# Designing a minibinder for the terminase small subunit

Target, the terminase small subunit: MAWIRTKENKLYKDAEGNKVDTKDWQNAPVELWNTTTFMEYVAHLNQQKYGRVPINASLQTLRAIMKKDIERFGAEALKIFLEMAVADYRGNARYPTLSYSQARLLYMERFMSVAIEKAQQKAVDEATPQTEYTLEEVVDLF

Starting binder: MEDEEELSEEEEEDAEAFLTLEALIKSGPKDYEEVLKKFPKSKRIREYARSLLEFYLDFLEENA

Computed backbone of the complex, before any changes:
């Protein structure tokens, strides 16, 4: 399934013209993730590892911080950072899950530089030759 | 992206308060209490600050 970004208001559509839900982290390209997408992804990581989703004390605060982090680090780096943070965190009875703010507090200094490195390498790999001569009808229409 | 627009003034204040809180928590509990004195006017930020501090102290004690 292919993602098409329109000129207007950044609507996401698949190759069939269907509107894409901004909560749909599974199908949205990471470069198009917004704070809503990331909140769903953090919930997913915790649900998979701990069987629970984090309780957020202030969604407005988290949205503001996350928006700045997306702009500062890029969506791919932030995604990798969160994967690393949830993978490392060991929950306990009082704190069975890892929220976004908790992940920043514990892991930003340890993991973000590596996450940025990995995101840069991934971008380099994805940018090599296949994007230079792709024509719309020649490739699989995602 | 539904939040591609600039952050509102309140959102900017929240972001700055959180970053200050985060830095002070990592510097030690004594400094955290002074941050709470600066934030007593905002119940939202004060509750958030207390919750995050309690999490961090628990994490340090667990050696996690």
């Amino acid at each position: 399934m292919a993602w098409i970004r329109t000129k207007e208001n950044k609507l996401y559509k698949d190759a069939e013209g269907n509107k894409v839900d901004t909560k749909d982290w599974q199908n949205a390209p990471v470069e198009l993730w917004n704070t809503t997408t990331f909140m769903e992804y953090v919930a997913h990581l915790n649900q998979q590892k701990y069987g629970r989703v984090p309780i957020n004390a202030s969604l407005q605060t988290l949205r503001a911080i996350m928006k700045k982090d997306i702009e500062r680090f890029g969506a791919e780096a932030l995604k990798i950072f969160l994967e690393m943070a949830v993978a490392d965190y060991r929950g306990n009875a009082r704190y069975p899950t890892l929220s976004y703010s908790q992940a920043r507090l514990l892991y930003m200094e340890r993991f973000m530089s590596v996450a940025i490195e990995k995101a840069q390498q991934k971008a380099v790999d994805e940018a090599t030759p296949q994007t230079e001569y792709t024509l719309e009808e020649v490739v699989d229409l995602f | 992206m539904e939040d591609e627009e600039e952050l509102s003034e309140e959102e900017e204040e929240d972001a700055e308060a959180f970053l200050t809180l985060e830095a002070l928590i990592k510097s030690g509990p004594k400094d955290y209490e002074e941050v709470l004195k600066k934030f007593p006017k905002s119940k939202r930020i004060r509750e958030y600050a207390r919750s995050l501090l309690e999490f961090y102290l628990d994490f340090l004690e667990e050696n996690a």

None of these binders has been made or tested; all structures and binding effects are predictions.

## 1. E4→S/L7→I/R44→A/D58→N

The starting binder is our parent, the design to beat. Its loop residue L7 rests on target A64, K67 and K68, D58 hydrogen-bonds to target N92, and E4 and R44 make only glancing contact. Does predicted binding go up, down or stay flat?

Result: Flat, so the parent stays. I7 loses target K68, N58 loses the N92 bond, and S4 and A44 make no lasting contact. New hydrogen bonds from binder E5 to target T35 may compensate.

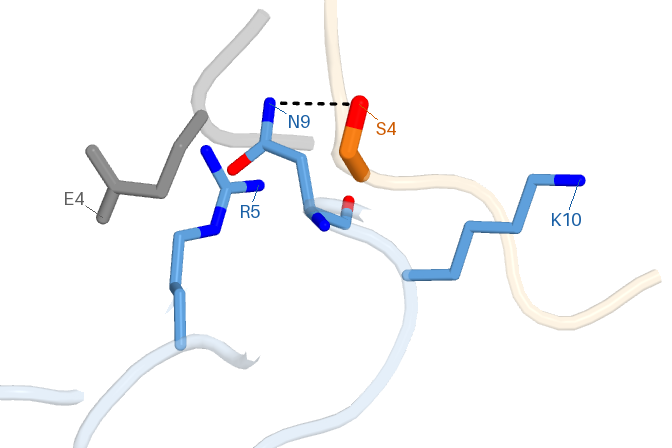
E4→S near target R5, N9 and K10, with the old binder overlaid on the new pose: old side chain gray, new one orange, target residues blue. Each close-up shows one of several predicted models, with close polar atoms joined by dashes; the text goes by what most predictions agree on, which may be fewer bonds.

## 2. E12→Q/F18→T/I45→N/Y56→F

In the binder's first helix, E12 forms a salt bridge with target K68, and F18 lies against target I65, S101 and R104. In its third, I45 grazes target T61 and Y56 covers target L105 and L106. What binding outcome should we expect?

Result: Binding is predicted to diminish. N45 gains a hydrogen bond to T61, but Q12 loses the bridge, T18 keeps only I65, and F56 only L105. The lost charge pair and nonpolar cover likely outweigh the gain.

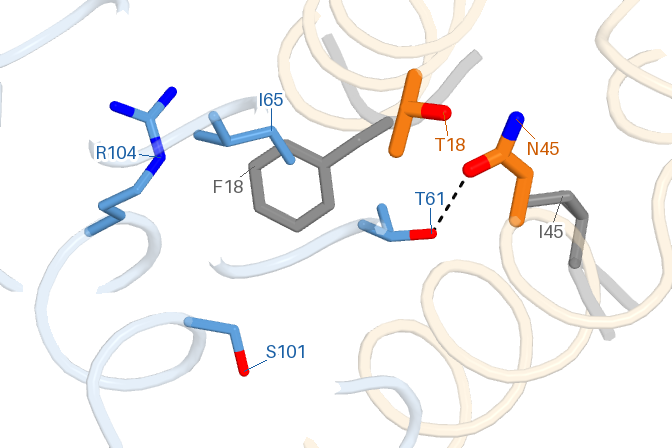
F18→T and I45→N with target T61, I65, S101 and R104.

## 3. E10→N/F18→E/F55→N/D58→E

Binder F55, in the third helix, nestles among target Y89, Y95, Q102 and L106. Nearby D58 bonds to target N92, F18 covers target I65, and E10 skims target Q60. How would you characterise the predicted effect?

Result: Strongly unfavourable, and the binder shifts position. E18 and N55 hydrogen-bond to target S101 and Q102 respectively, but N55 gives up Y89 and L106, and E58 loses N92. Polar bonds seem a poor exchange for aromatic rings here.

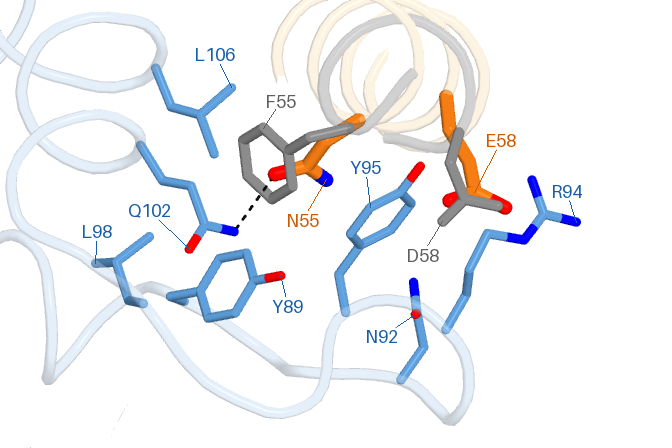
F55→N and D58→E with target Y89, N92, Y95, Q102 and L106.

## 4. E4→D/F18→Y/K26→R/F59→W

Binder E4 brushes target R5, K10 and K67, and F18 meets target I65, S101 and R104. K26 pairs with target E109, while F59 leans on target L106. True or false: would the prediction favour this mutant?

Result: True, and it becomes the parent. D4 hydrogen-bonds to target Y12, Y18 lies against T61 and I65, and W59 keeps L106. R26 retains the salt bridge and bonds to the target backbone at R104 and L105, despite R104's like charge. Adding bonds while keeping rings and charges plausibly helps, though no swap is isolated.

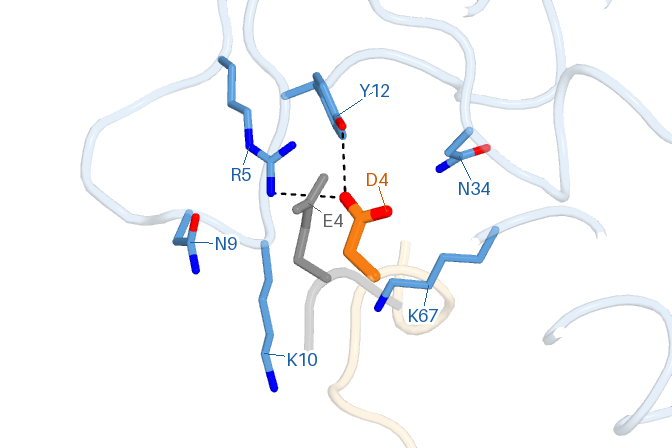
E4→D with target R5, K10, Y12, N34 and K67.

## 5. E5→R/E22→H/Y48→H/F55→H

Binder E5 and E22 form salt bridges with target K10 and R104 respectively. Y48 touches target L62 and S101, and F55 fills its niche beside target Y89 and L106. In brief, what should happen to binding?

Result: It is expected to fall sharply. Both bridges vanish, H48 touches only target A57, and H55 retreats to Y95 and Q102. Histidine is probably too small and polar to replace these rings.

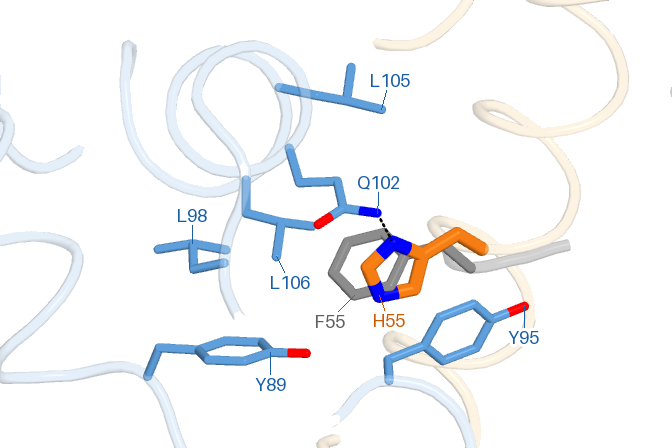
F55→H with target Y89, Y95, Q102, L105 and L106.

## 6. E2→F/Y32→A/I45→L/Y48→F

Binder Y48 hydrogen-bonds to target S101, and I45 rests on target T61. E2 just reaches target K10, while Y32, in the second helix, has no regular contact. Is predicted binding up, down or flat?

Result: Up, giving a new parent. F48 forgoes the hydrogen bond but lies against target A57, S58, T61 and S101, while the other new residues touch little or nothing. A fully nonpolar ring may sit better here, although the swaps share the credit.

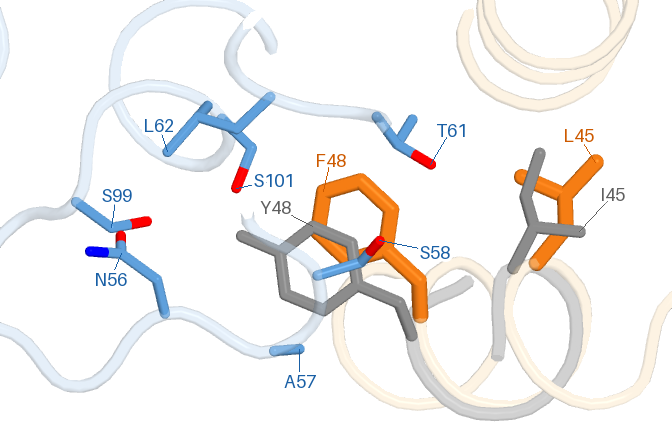
Y48→F and I45→L with target A57, S58, T61 and S101.

## 7. E5→A/Y18→K/L52→I/W59→F

Binder E5 bonds through its backbone to target K67, and Y18 covers target T61 and I65. L52, in the third helix, meets target S101, Q102 and L105, and W59 meets target L106. What is the likely outcome?

Result: Binding is predicted to be much weaker. All the swapped positions keep their partners, though binder F48 loses target A57 and S58. The contacts do not really explain so large a drop.

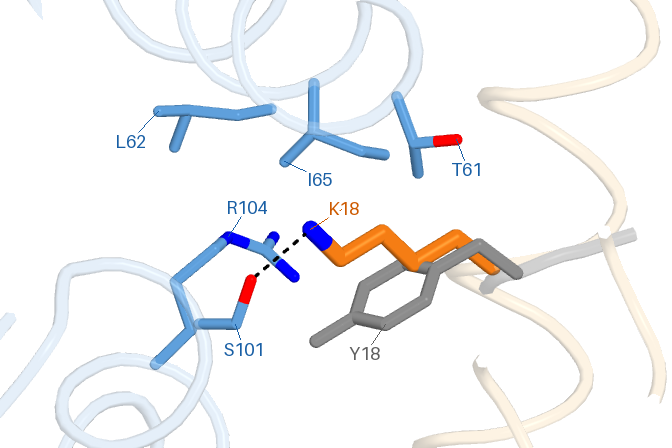
Y18→K with target T61, I65, S101 and R104.

## 8. E11→D/E22→Y/F48→V/W59→L

Binder E11 touches target Q60, and E22 pairs with target R104. F48 spans target A57, S58, T61 and S101, while W59 rests on target L106. How would you describe the modelled effect?

Result: Unfavourable: predicted binding suffers. Y22 trades the salt bridge for a hydrogen bond to S101 and contact with target L105. D11 and L59 keep their partners, but V48 reaches only A57, so shrinking that side chain may be the cost.

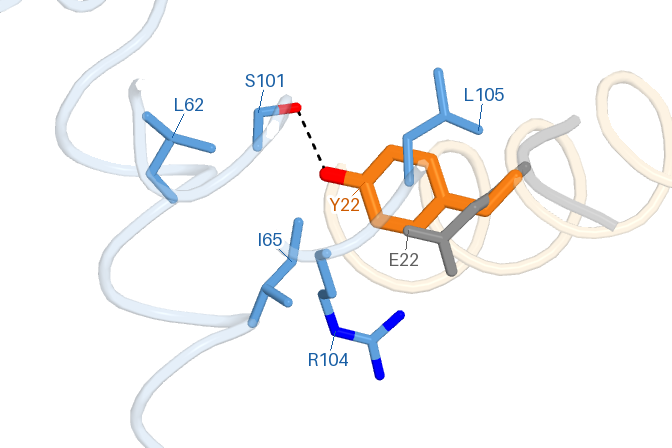
E22→Y with target S101, R104 and L105.

## 9. M1→Q/F2→A/L52→Y/F55→M

Binder M1 and F2, at the chain's tip, have little or no contact. L52 and F55 share target Q102 and L105, with F55 also reaching Y89, Y95 and L106. True or false: should these swaps favour binding?

Result: False; predicted binding is far weaker. Y52 hydrogen-bonds to target S101 and the A2 backbone to target R63, but M55 loses L105. Flexible methionine may fill the niche less well than a flat ring, or tyrosine may crowd position 52.

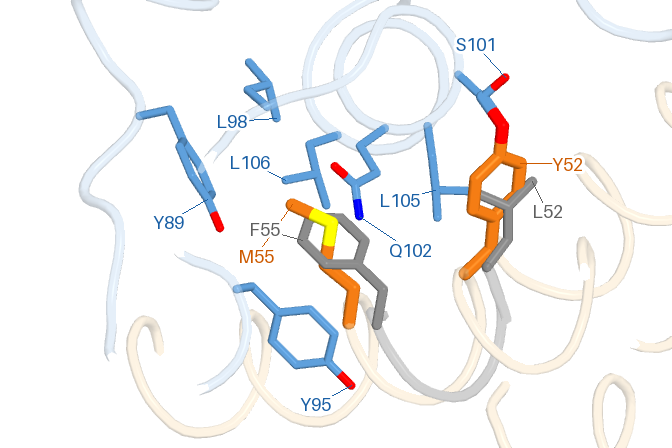
F55→M and L52→Y with target Y89, Y95, S101, Q102, L105 and L106.

## 10. E12→Q/Y18→N/R26→M/Y56→F

Binder E12 and R26 pair with target K68 and E109 respectively. Y18 covers target T61 and I65, and Y56 covers target L105 and L106. What is your short forecast?

Result: Binding is expected to weaken greatly, and the pose moves. F56 keeps both leucines, but N18 loses T61, and neutral Q12 and M26 lose their salt bridges. Those charges, near opposite ends of the first helix, may help hold it in place.

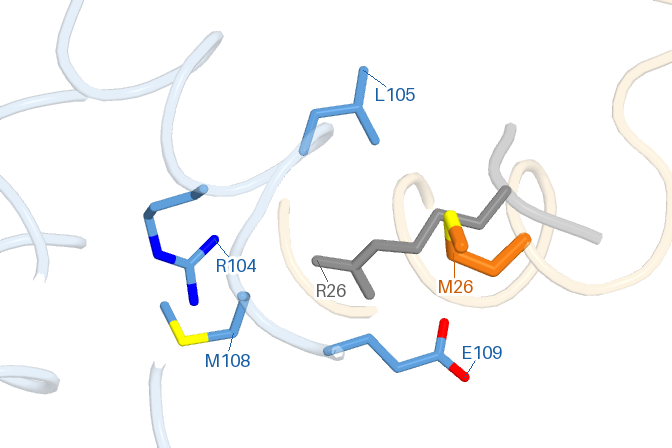
R26→M with target R104, L105 and E109.

## 11. D3→N/E22→Y/L36→G/L45→I

Binder E22 forms its salt bridge with target R104. D3 and L45 only graze target K67 and T61 respectively, and L36, in the second helix, makes no stable contact. Up, down or flat in the prediction?

Result: Up, and this mutant becomes the parent. Y22 lies against target I65, R104 and L105 and hydrogen-bonds to the S101 backbone, while binder Y18 gains a bond to T61. R26 loses its backbone bonds, and N3, G36 and I45 touch little or nothing. Y22 is the likeliest contributor, so its poorer showing in mutant 8 may reflect the accompanying swaps.

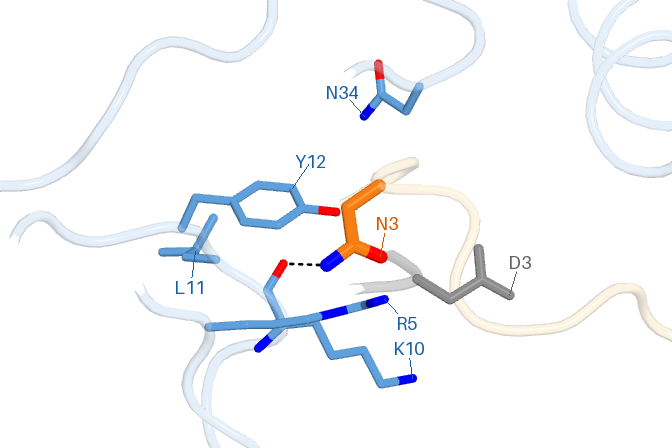
D3→N near target R5, Y12 and N34, with the old binder overlaid on the new pose.

## 12. Y18→E/R26→S/E54→D/F55→Y

Binder Y18 bonds to target T61 and covers A64 and I65, while R26 pairs with target E109. E54 skims target R94 and Y95, and F55 occupies its niche. What outcome do you expect?

Result: Modelled binding is greatly diminished. E18 loses the T61 bond and A64, S26 loses contact, and D54 stays marginal. Y55 hydrogen-bonds to target Y89 but lets go of L105. Weakening several anchors together likely explains the fall.

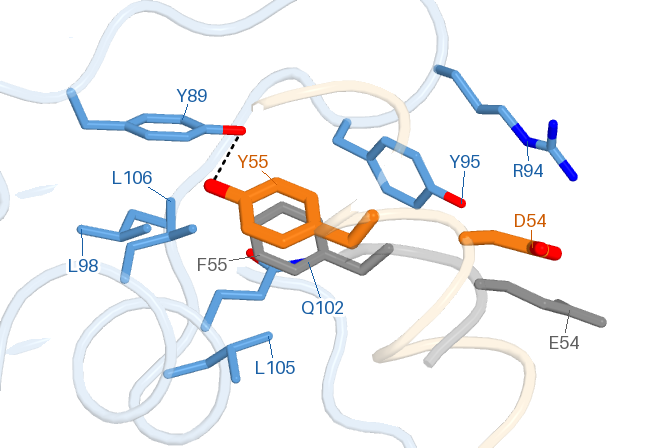
F55→Y and E54→D with target Y89, R94, Y95, L105 and L106.

## 13. D4→E/E11→A/D14→S/Y56→N

Binder D4 touches target N34, E11 pairs with target R63, and D14 brushes target Q60 and A64. Y56 covers target L105 and L106. How would you characterise the predicted change?

Result: Strongly unfavourable. The E4 backbone bonds to target Y12 and S14 stays marginal, but A11 cannot form the salt bridge and N56 loses L106. Small, polar asparagine is probably poor cover for leucines.

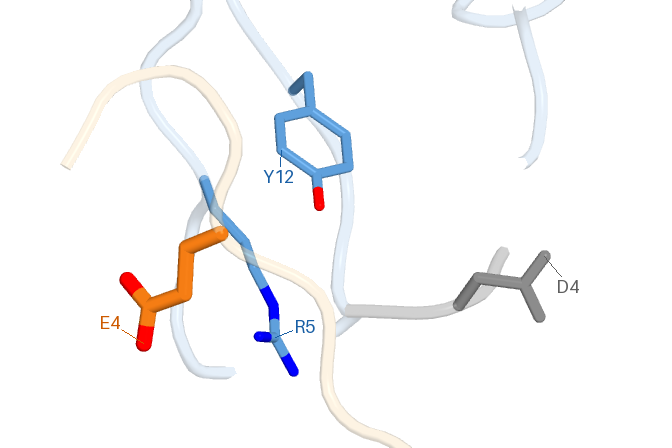
D4→E near target R5 and Y12, with the old binder overlaid on the new pose.

## 14. D4→E/E12→P/L19→T/E62→Q

Binder D4 touches target N34, E12 pairs with target K68, and L19 grazes target R72 and R104. E62, near the chain's end, hydrogen-bonds to target N92. True or false: would modelled binding benefit?

Result: False; it drops steeply and the binder shifts. All the swapped positions lose most or all contact, and binder L7 leaves target K67 and K68. Proline removes the charge and, lacking a backbone NH, may also disturb the first helix.

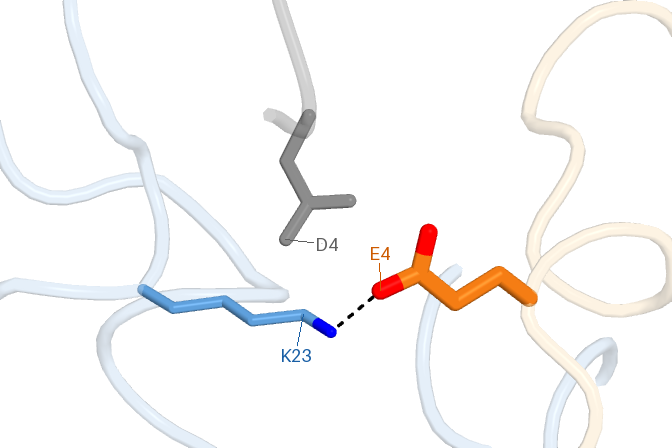
D4→E with target K23, with the old binder overlaid on the new pose.

## 15. E6→L/Y22→F/R44→E/F55→M

Binder E6 bonds through its backbone to target R63, Y22 bonds to the target S101 backbone, and R44 bonds to target Q60. F55 sits among target Y89, Y95, Q102, L105 and L106. Briefly, what effect is expected?

Result: Much weaker predicted binding. L6 and F22 lose those bonds, E44 switches to target S58, and M55 loses Y89 and L105. Every mutant replacing F55 has fared badly, suggesting that the niche prefers phenylalanine.

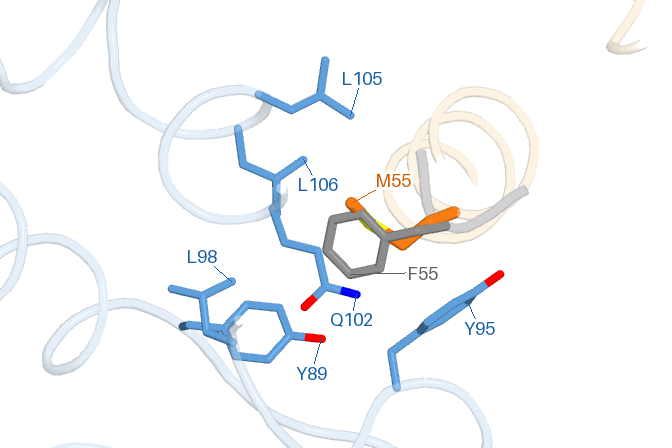
F55→M with target Y89, Y95, Q102, L105 and L106.

## 16. E10→R/Y22→W/L52→Q/D58→N

Binder E10 skims target Q60, Y22 bonds to the target S101 backbone, and L52 lies against S101 and L105. D58 bonds to target N92. Does the prediction go up, down or stay flat?

Result: Far down. R10 loses contact, N58 keeps its partners, and W22 keeps its packing but not its bond. Q52 bonds to S101, yet places a polar amide beside L105, which may be costly.

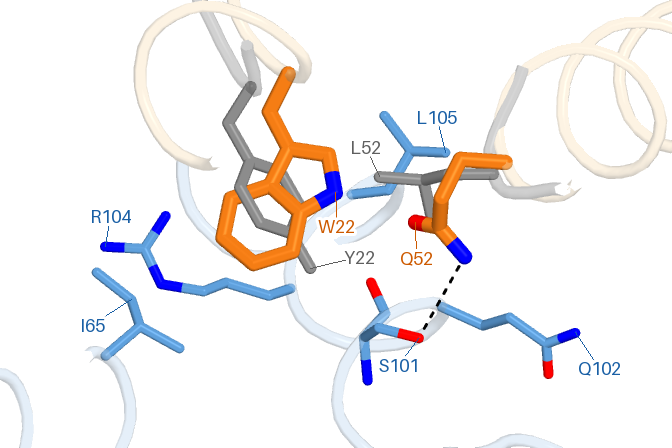
Y22→W and L52→Q with target I65, S101, R104 and L105.

## What this target wants

The best design is mutant 11, which also carries forward the swaps of mutants 4 and 6, except that position 45 returns to isoleucine. It is predicted to bind far better than the start, with a confidently modelled interface.

Final binder: MFNDEELSEEEEEDAEAYLTLYALIRSGPKDAEEVGKKFPKSKRIREFARSLLEFYLDWLEENA

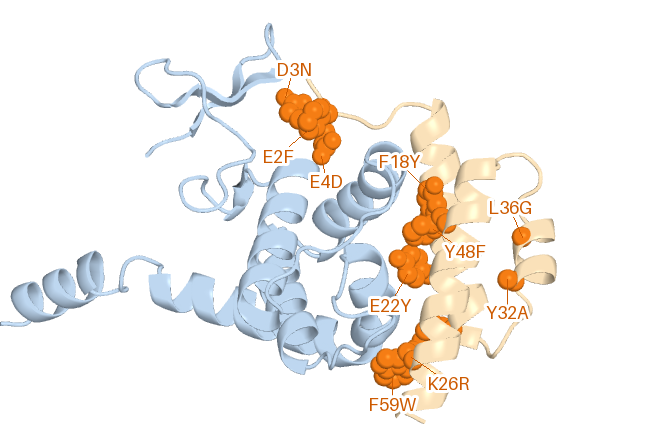
The final complex, with the target pale blue, the binder pale orange and side chains that differ from the start as orange spheres.

The predictions favour large, mostly aromatic side chains over the target's helices. In the binder's third helix, F48 covers target A57, T61, I65 and S101, and F55 fills the niche beside target Y89 and Y95, while L52, Y56 and W59 cover the L105 and L106 patch. In the first helix, tyrosines at 18 and 22 combine packing on target I65 with hydrogen bonds to T61 and the S101 backbone respectively.

Around this core, they favour complementary charge: binder E11 and E12 facing target R63 and K68, and binder R26 facing target E109. Binder L7 rests near target A64, and D58 and E62 bond to target N92.

They disfavour small or charged replacements for the rings, substitutions at L52 or F55, neutralised charges at 11, 12 and 26, and proline in the first helix. Since swaps always came in groups, these preferences are inferences, but a new hydrogen bond seldom appears to repay lost nonpolar contact.